Side-chain edits in a minibinder for molybdenum cofactor guanylyltransferase

The target is a bacterial molybdenum cofactor guanylyltransferase: MPQDLAILLLAAGASSRMRGGDKLLEDISGRPLLTHLIREARATTLPVWVTLPALDHPRAAAASDARRVVVPDAAEGMAASIRRGVAALPATTQGVLLLPADMPELTCDSFLALADRFDGPEGPILRATGTDADGEIRPGHPVLFPHRCFAALTALRGDTGARAVLQGERVQLVPLPAAQALTDLDTPEAWSAWRHRQSQT

The starting binder is: MKKKKLEDLSPEELKELQDIIDKYYPGAPKSEIKNIKRLILKLAHNGLLNLSPEDAAKIEKIIDYGDGYFDDNDKI

All structures and binding outcomes here are computed predictions, and none has been checked by experiment.

The first candidate edits the binder with aspartate in place of Asn35 and tryptophan in place of Leu39, both in its second helix. Asn35 grazes target Gly135, Glu136 and Ile137, while Leu39 rests against target Ile137, Pro139 and Leu173. The predicted effect on affinity is strongly detrimental. No reliable bound arrangement emerges, and the starting design remains the incumbent, the best so far. Tryptophan may crowd a site that fits leucine, but the new charge could also contribute.

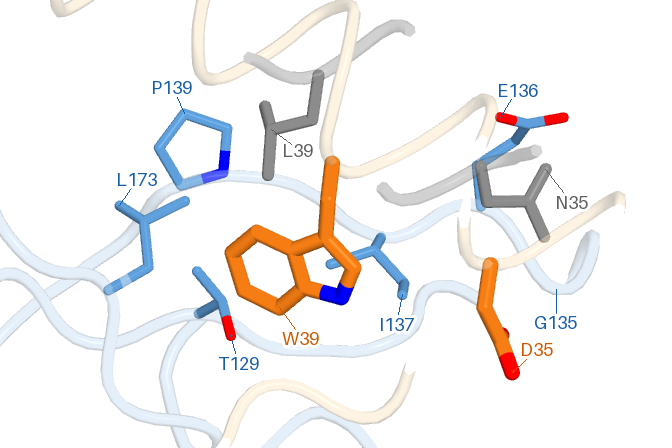
Aspartate in place of Asn35 and tryptophan in place of Leu39, overlaid near target Ile137, Pro139 and Leu173, with old side chains gray, new ones orange and target residues blue. Dashes in these pictures mark polar contacts in a single prediction; some don't hold up in repeat predictions, and the text doesn't count them.

The next candidate has tyrosine in place of Pro26, a loop residue touching target Gln172. The model says this strengthens the interface, and it becomes the incumbent. Tyr26 lies against target Arg117 and forms a backbone hydrogen bond with target Leu173, plausibly helped by the amide hydrogen that proline lacks. Binder Tyr25 gains packing against target Thr129 and Ile137, although binder Leu43 and Asn50 lose some packing.

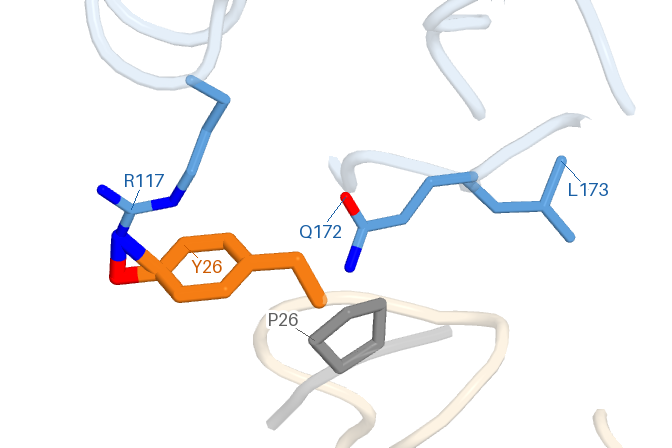
Tyrosine in place of Pro26, with target Arg117, Gln172 and Leu173.

Isoleucine in place of Tyr25 comes with arginine in place of Leu43. In the loop, Tyr25 hydrogen-bonds to target Thr129 and also contacts target Ile137, Leu173 and Pro175; Leu43 reaches the same Leu173 from the second helix. Predicted binding is severely impaired. The model cannot place the binder with confidence, perhaps because of the lost aromatic ring and hydroxyl, the charge on a nonpolar contact, or both.

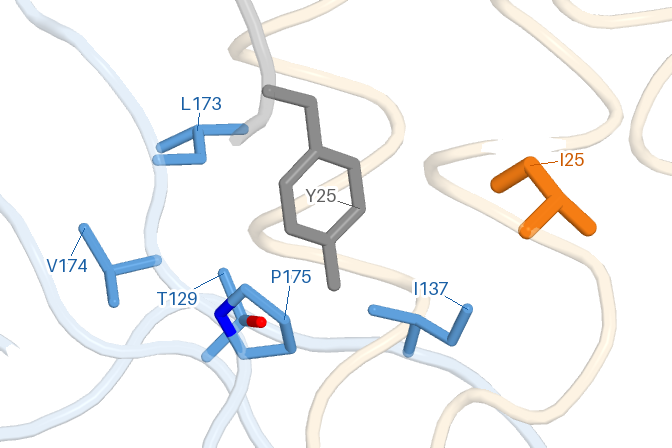
Isoleucine in place of Tyr25, overlaid near target Thr129, Ile137, Leu173 and Pro175.

Glutamate in place of Leu43 changes that helical contact with target Leu173 on its own. The edit is computed to be highly unfavorable for binding. No dependable complex results, probably because covering a carboxylate with a leucine strips away water without supplying a polar partner.

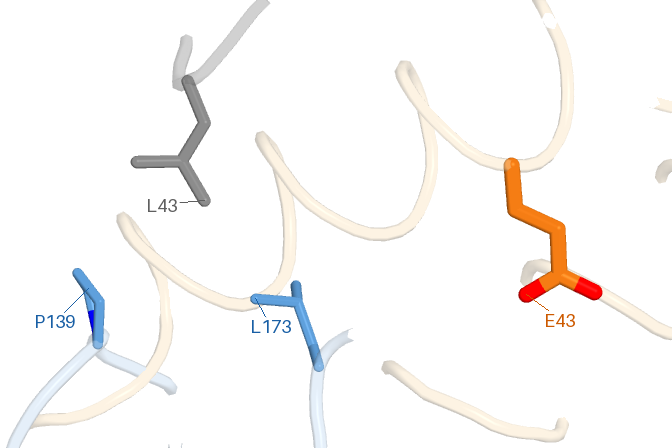
Glutamate in place of Leu43, overlaid near target Pro139 and Leu173.

Another candidate combines glutamate in place of Tyr25, the partner of target Thr129, with isoleucine in place of Arg38, a helix residue just brushing target Glu136. The modelled interaction is greatly weakened, leaving the binder's position uncertain. Lost ring packing is a likely cause, though the two edits cannot be separated here.

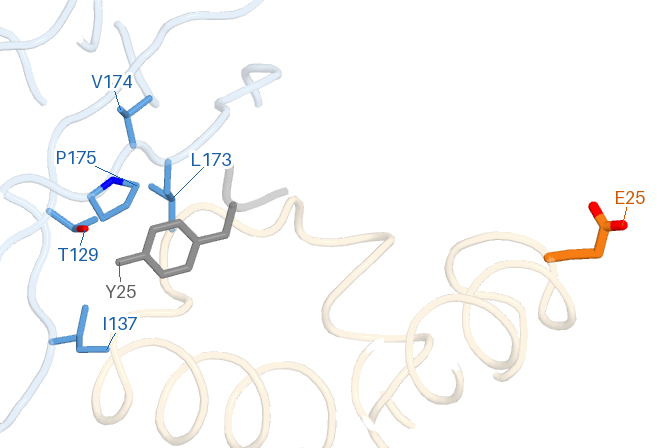
Glutamate in place of Tyr25, overlaid near target Thr129, Ile137, Leu173 and Pro175.

Next come tryptophan in place of Glu32 and aspartate in place of Arg38. On the second helix, Glu32 leans on target Ile137 and Arg38 skims target Glu136. The expected effect on affinity is sharply detrimental. With no trustworthy complex to inspect, crowding by tryptophan and repulsion between aspartate and target Glu136 both remain possible.

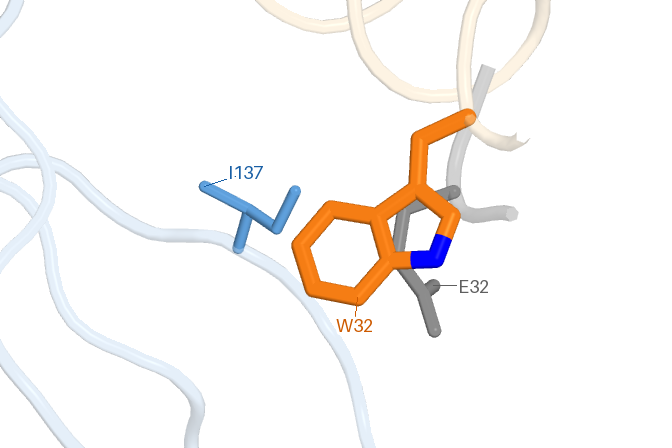
Tryptophan in place of Glu32, with target Ile137.

Tyrosine in place of Ile36 alters another contact with target Ile137, one helical turn along. The model says this greatly weakens the interface and offers no convincing fit. The longer, rigid ring may not suit a space where two aliphatic side chains meet.

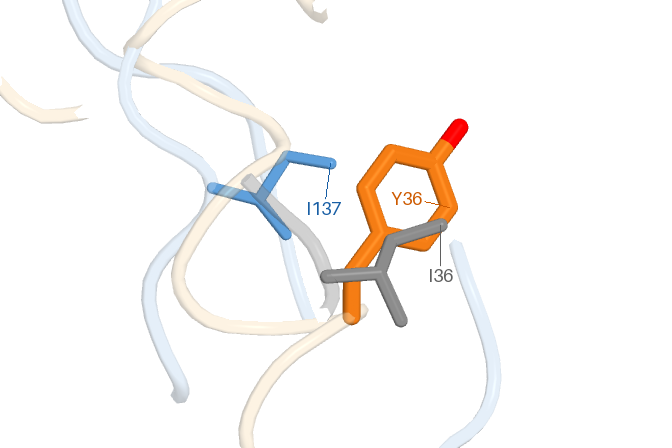
Tyrosine in place of Ile36, overlaid near target Ile137.

Histidine in place of Gly47 adds a side chain where a binder loop makes a backbone hydrogen bond with target Gly168. Computed binding is badly impaired, and the binder has no secure placement. Glycine may permit a close approach or a backbone turn that histidine resists.

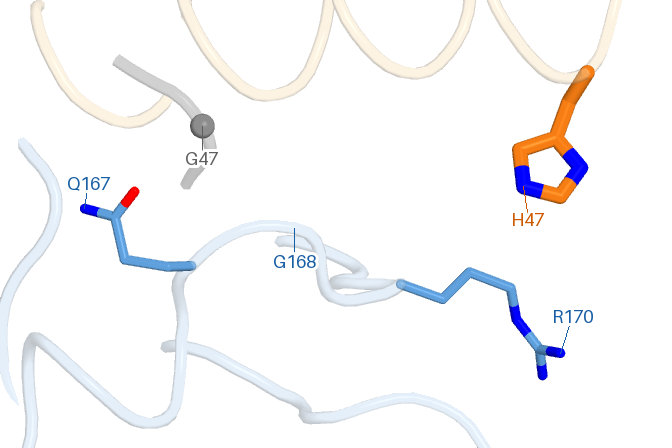
Histidine in place of Gly47, overlaid near target Gln167, Gly168 and Arg170.

Asparagine in place of Arg38 is paired with aspartate in place of Phe70. Arg38 has only its glancing contact with target Glu136, and the loop residue Phe70 has no lasting target partner. The pair is predicted to be favorable for binding, and both edits join the incumbent. Neither new residue holds a steady target contact in this candidate, though binder Asn50 regains packing against target Glu169. The contacts do not clearly explain the gain or show which edit is responsible.

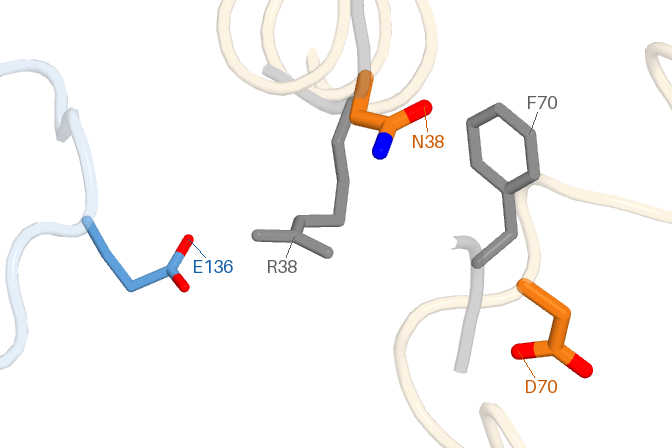
Asparagine in place of Arg38 and aspartate in place of Phe70, with target Glu136.

Lysine in place of Tyr25 replaces the ring lying among target Thr129, Ile137, Leu173 and Pro175. In this variant the predicted interaction is greatly weakened, with no reliable complex. A flexible, charged chain probably cannot reproduce tyrosine's broad packing and well-placed hydroxyl.

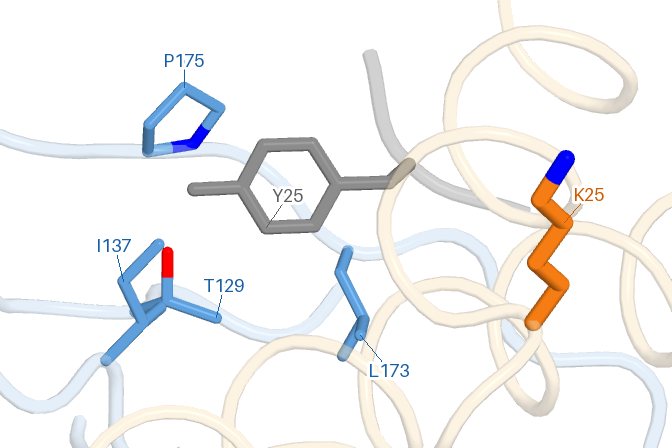
Lysine in place of Tyr25, overlaid near target Thr129, Ile137, Leu173 and Pro175.

Lysine in place of Tyr25 then appears with valine in place of Glu32, changing two residues that touch target Ile137. The modelled effect on affinity is strongly detrimental, and the binder's placement is again unresolved. Lysine alone suffices for such a loss, so this says little about valine.

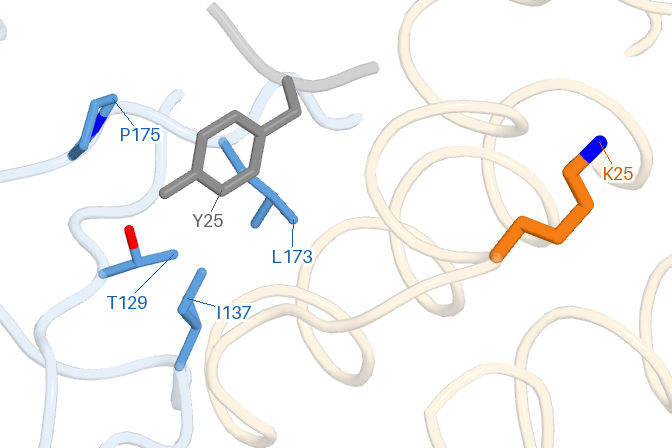
Lysine in place of Tyr25 in the paired candidate, overlaid near target Thr129, Ile137, Leu173 and Pro175.

Arginine in place of Tyr25 accompanies isoleucine in place of Leu48. Tyr25 covers the patch around target Leu173, while the loop residue Leu48 lies against target Arg163 and Leu166. The model says the pair weakens the interface severely and finds no firm arrangement. Arginine may share lysine's drawbacks, and isoleucine's own effect is unknown.

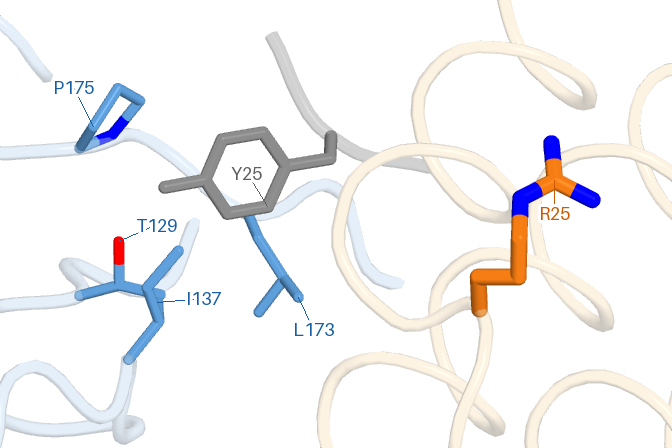
Arginine in place of Tyr25, overlaid near target Thr129, Ile137, Leu173 and Pro175.

Serine in place of Asn46 shortens a residue at the end of the second helix that scarcely reaches target Gln167. Predicted binding is preserved at about the same level, and the incumbent keeps Asn46. Serine makes the same marginal contact, suggesting that neither side chain contributes much.

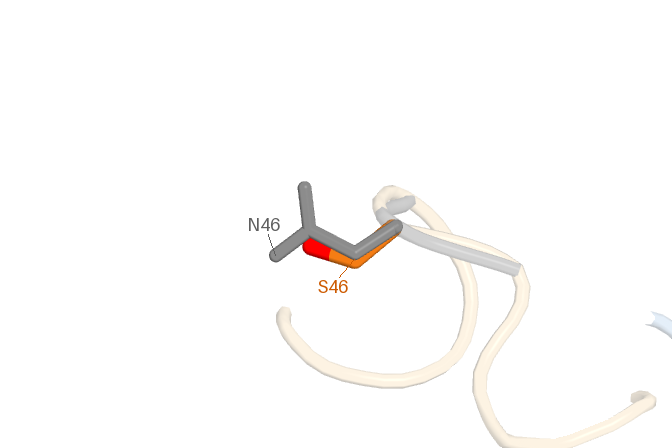
Serine in place of Asn46, with no target residue near enough to draw.

Proline in place of Tyr26 restores the starting residue where tyrosine now touches target Arg117 and Pro175 and bonds to the backbone of target Leu173. The reversal is computed to be highly unfavorable for binding. Proline only skims these residues and target Gln172, and the hydrogen bond disappears. New packing by binder Tyr69 and Ile76 apparently cannot make up for the loss of that bond and the aromatic ring.

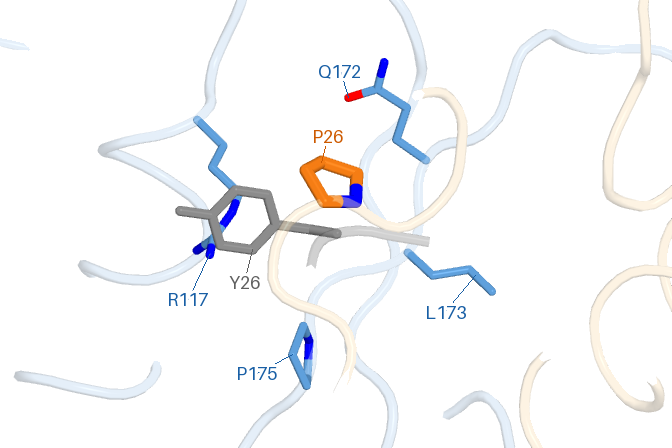
Proline in place of Tyr26, with target Arg117, Gln172, Leu173 and Pro175.

Asparagine in place of Tyr25 puts a neutral amide where tyrosine bonds to target Thr129 and covers its nonpolar neighbors. The modelled interaction is greatly weakened, with no credible bound structure. Since an uncharged replacement also suffers, the common problem at this position is probably the missing tyrosine rather than charge alone.

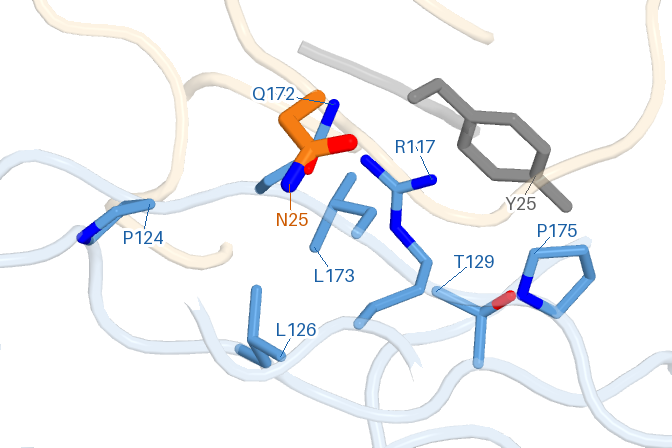
Asparagine in place of Tyr25, overlaid near target Thr129, Leu173 and Pro175.

Methionine in place of Leu49 changes a loop residue nestled against target Val171 and Leu173. The expected effect on affinity is strongly detrimental. No dependable contacts are available to explain why so conservative an edit costs so much, though leucine's branched shape may matter.

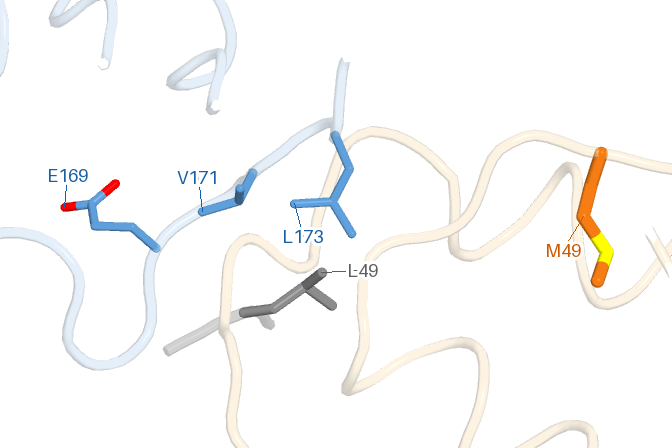
Methionine in place of Leu49, overlaid near target Glu169, Val171 and Leu173.

Glycine in place of Leu48 removes the side chain resting on target Arg163 and Leu166. The model says this weakens the interface drastically and cannot seat the binder reliably. Lost packing and a floppier loop are both plausible reasons.

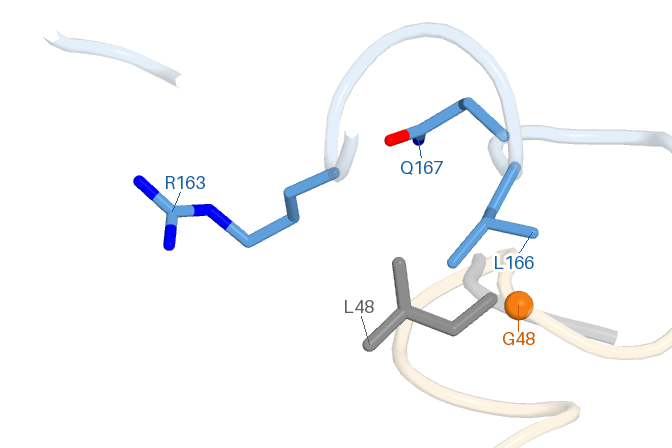
Glycine in place of Leu48, with target Arg163, Leu166 and Gln167.

Alanine in place of Lys37 trims a residue in the second helix that has no persistent target contact. Predicted binding is improved, and this candidate becomes the incumbent. Alanine makes no steady contact either, so any explanation is indirect: it may stabilize the helix or usefully reduce positive charge.

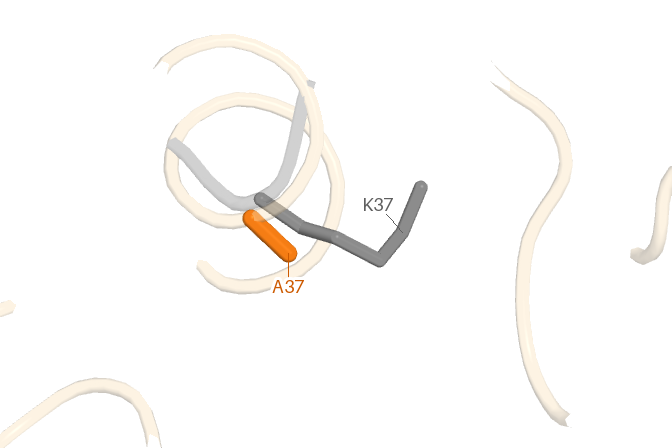
Alanine in place of Lys37, with no target residue near enough to draw.

The best design overall carries Tyr26, Ala37, Asn38 and Asp70, and its confidently predicted interface ranks far above that of the start. Its sequence is: MKKKKLEDLSPEELKELQDIIDKYYYGAPKSEIKNIANLILKLAHNGLLNLSPEDAAKIEKIIDYGDGYDDDNDKI

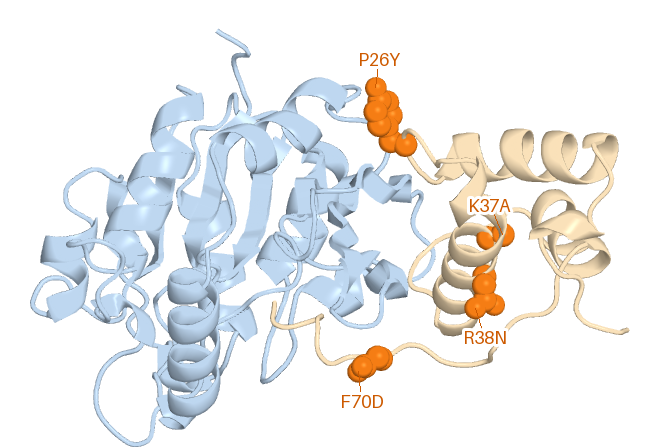
The whole final complex, with the target pale blue, the binder pale orange and side chains that differ from the start as orange spheres.

The predictions favor a binder that covers target Ile137, Val171, Leu173 and Pro175 with closely fitting side chains. That means tyrosine at binder position 25, for packing and a hydrogen bond to target Thr129, and tyrosine rather than proline at 26. Single edits also support keeping the binder's aliphatic Ile36, Leu43, Leu48 and Leu49, along with Gly47 where the backbones meet. The case for binder Glu32 and Leu39 is weaker, since they change only in paired edits.

The binder's tail supplies a second, highly charged contact region in the final model. Its Asp70, Asp71 and Asp74 form salt bridges among target Arg127, Arg138 and Arg163. Its Lys75 pairs with target Asp102, Asp184 and Asp186 despite positive charges nearby, and its Ile76 sits in a largely nonpolar pocket that includes target Leu10, Leu98 and Pro100. No single edit tests these contacts.

The predictions disfavor charge on the nonpolar contacts, added bulk at binder positions 36 and 47, and even a modest change of shape at 49. They leave more room for change at binder positions 37, 38 and 46, which hardly engage the target.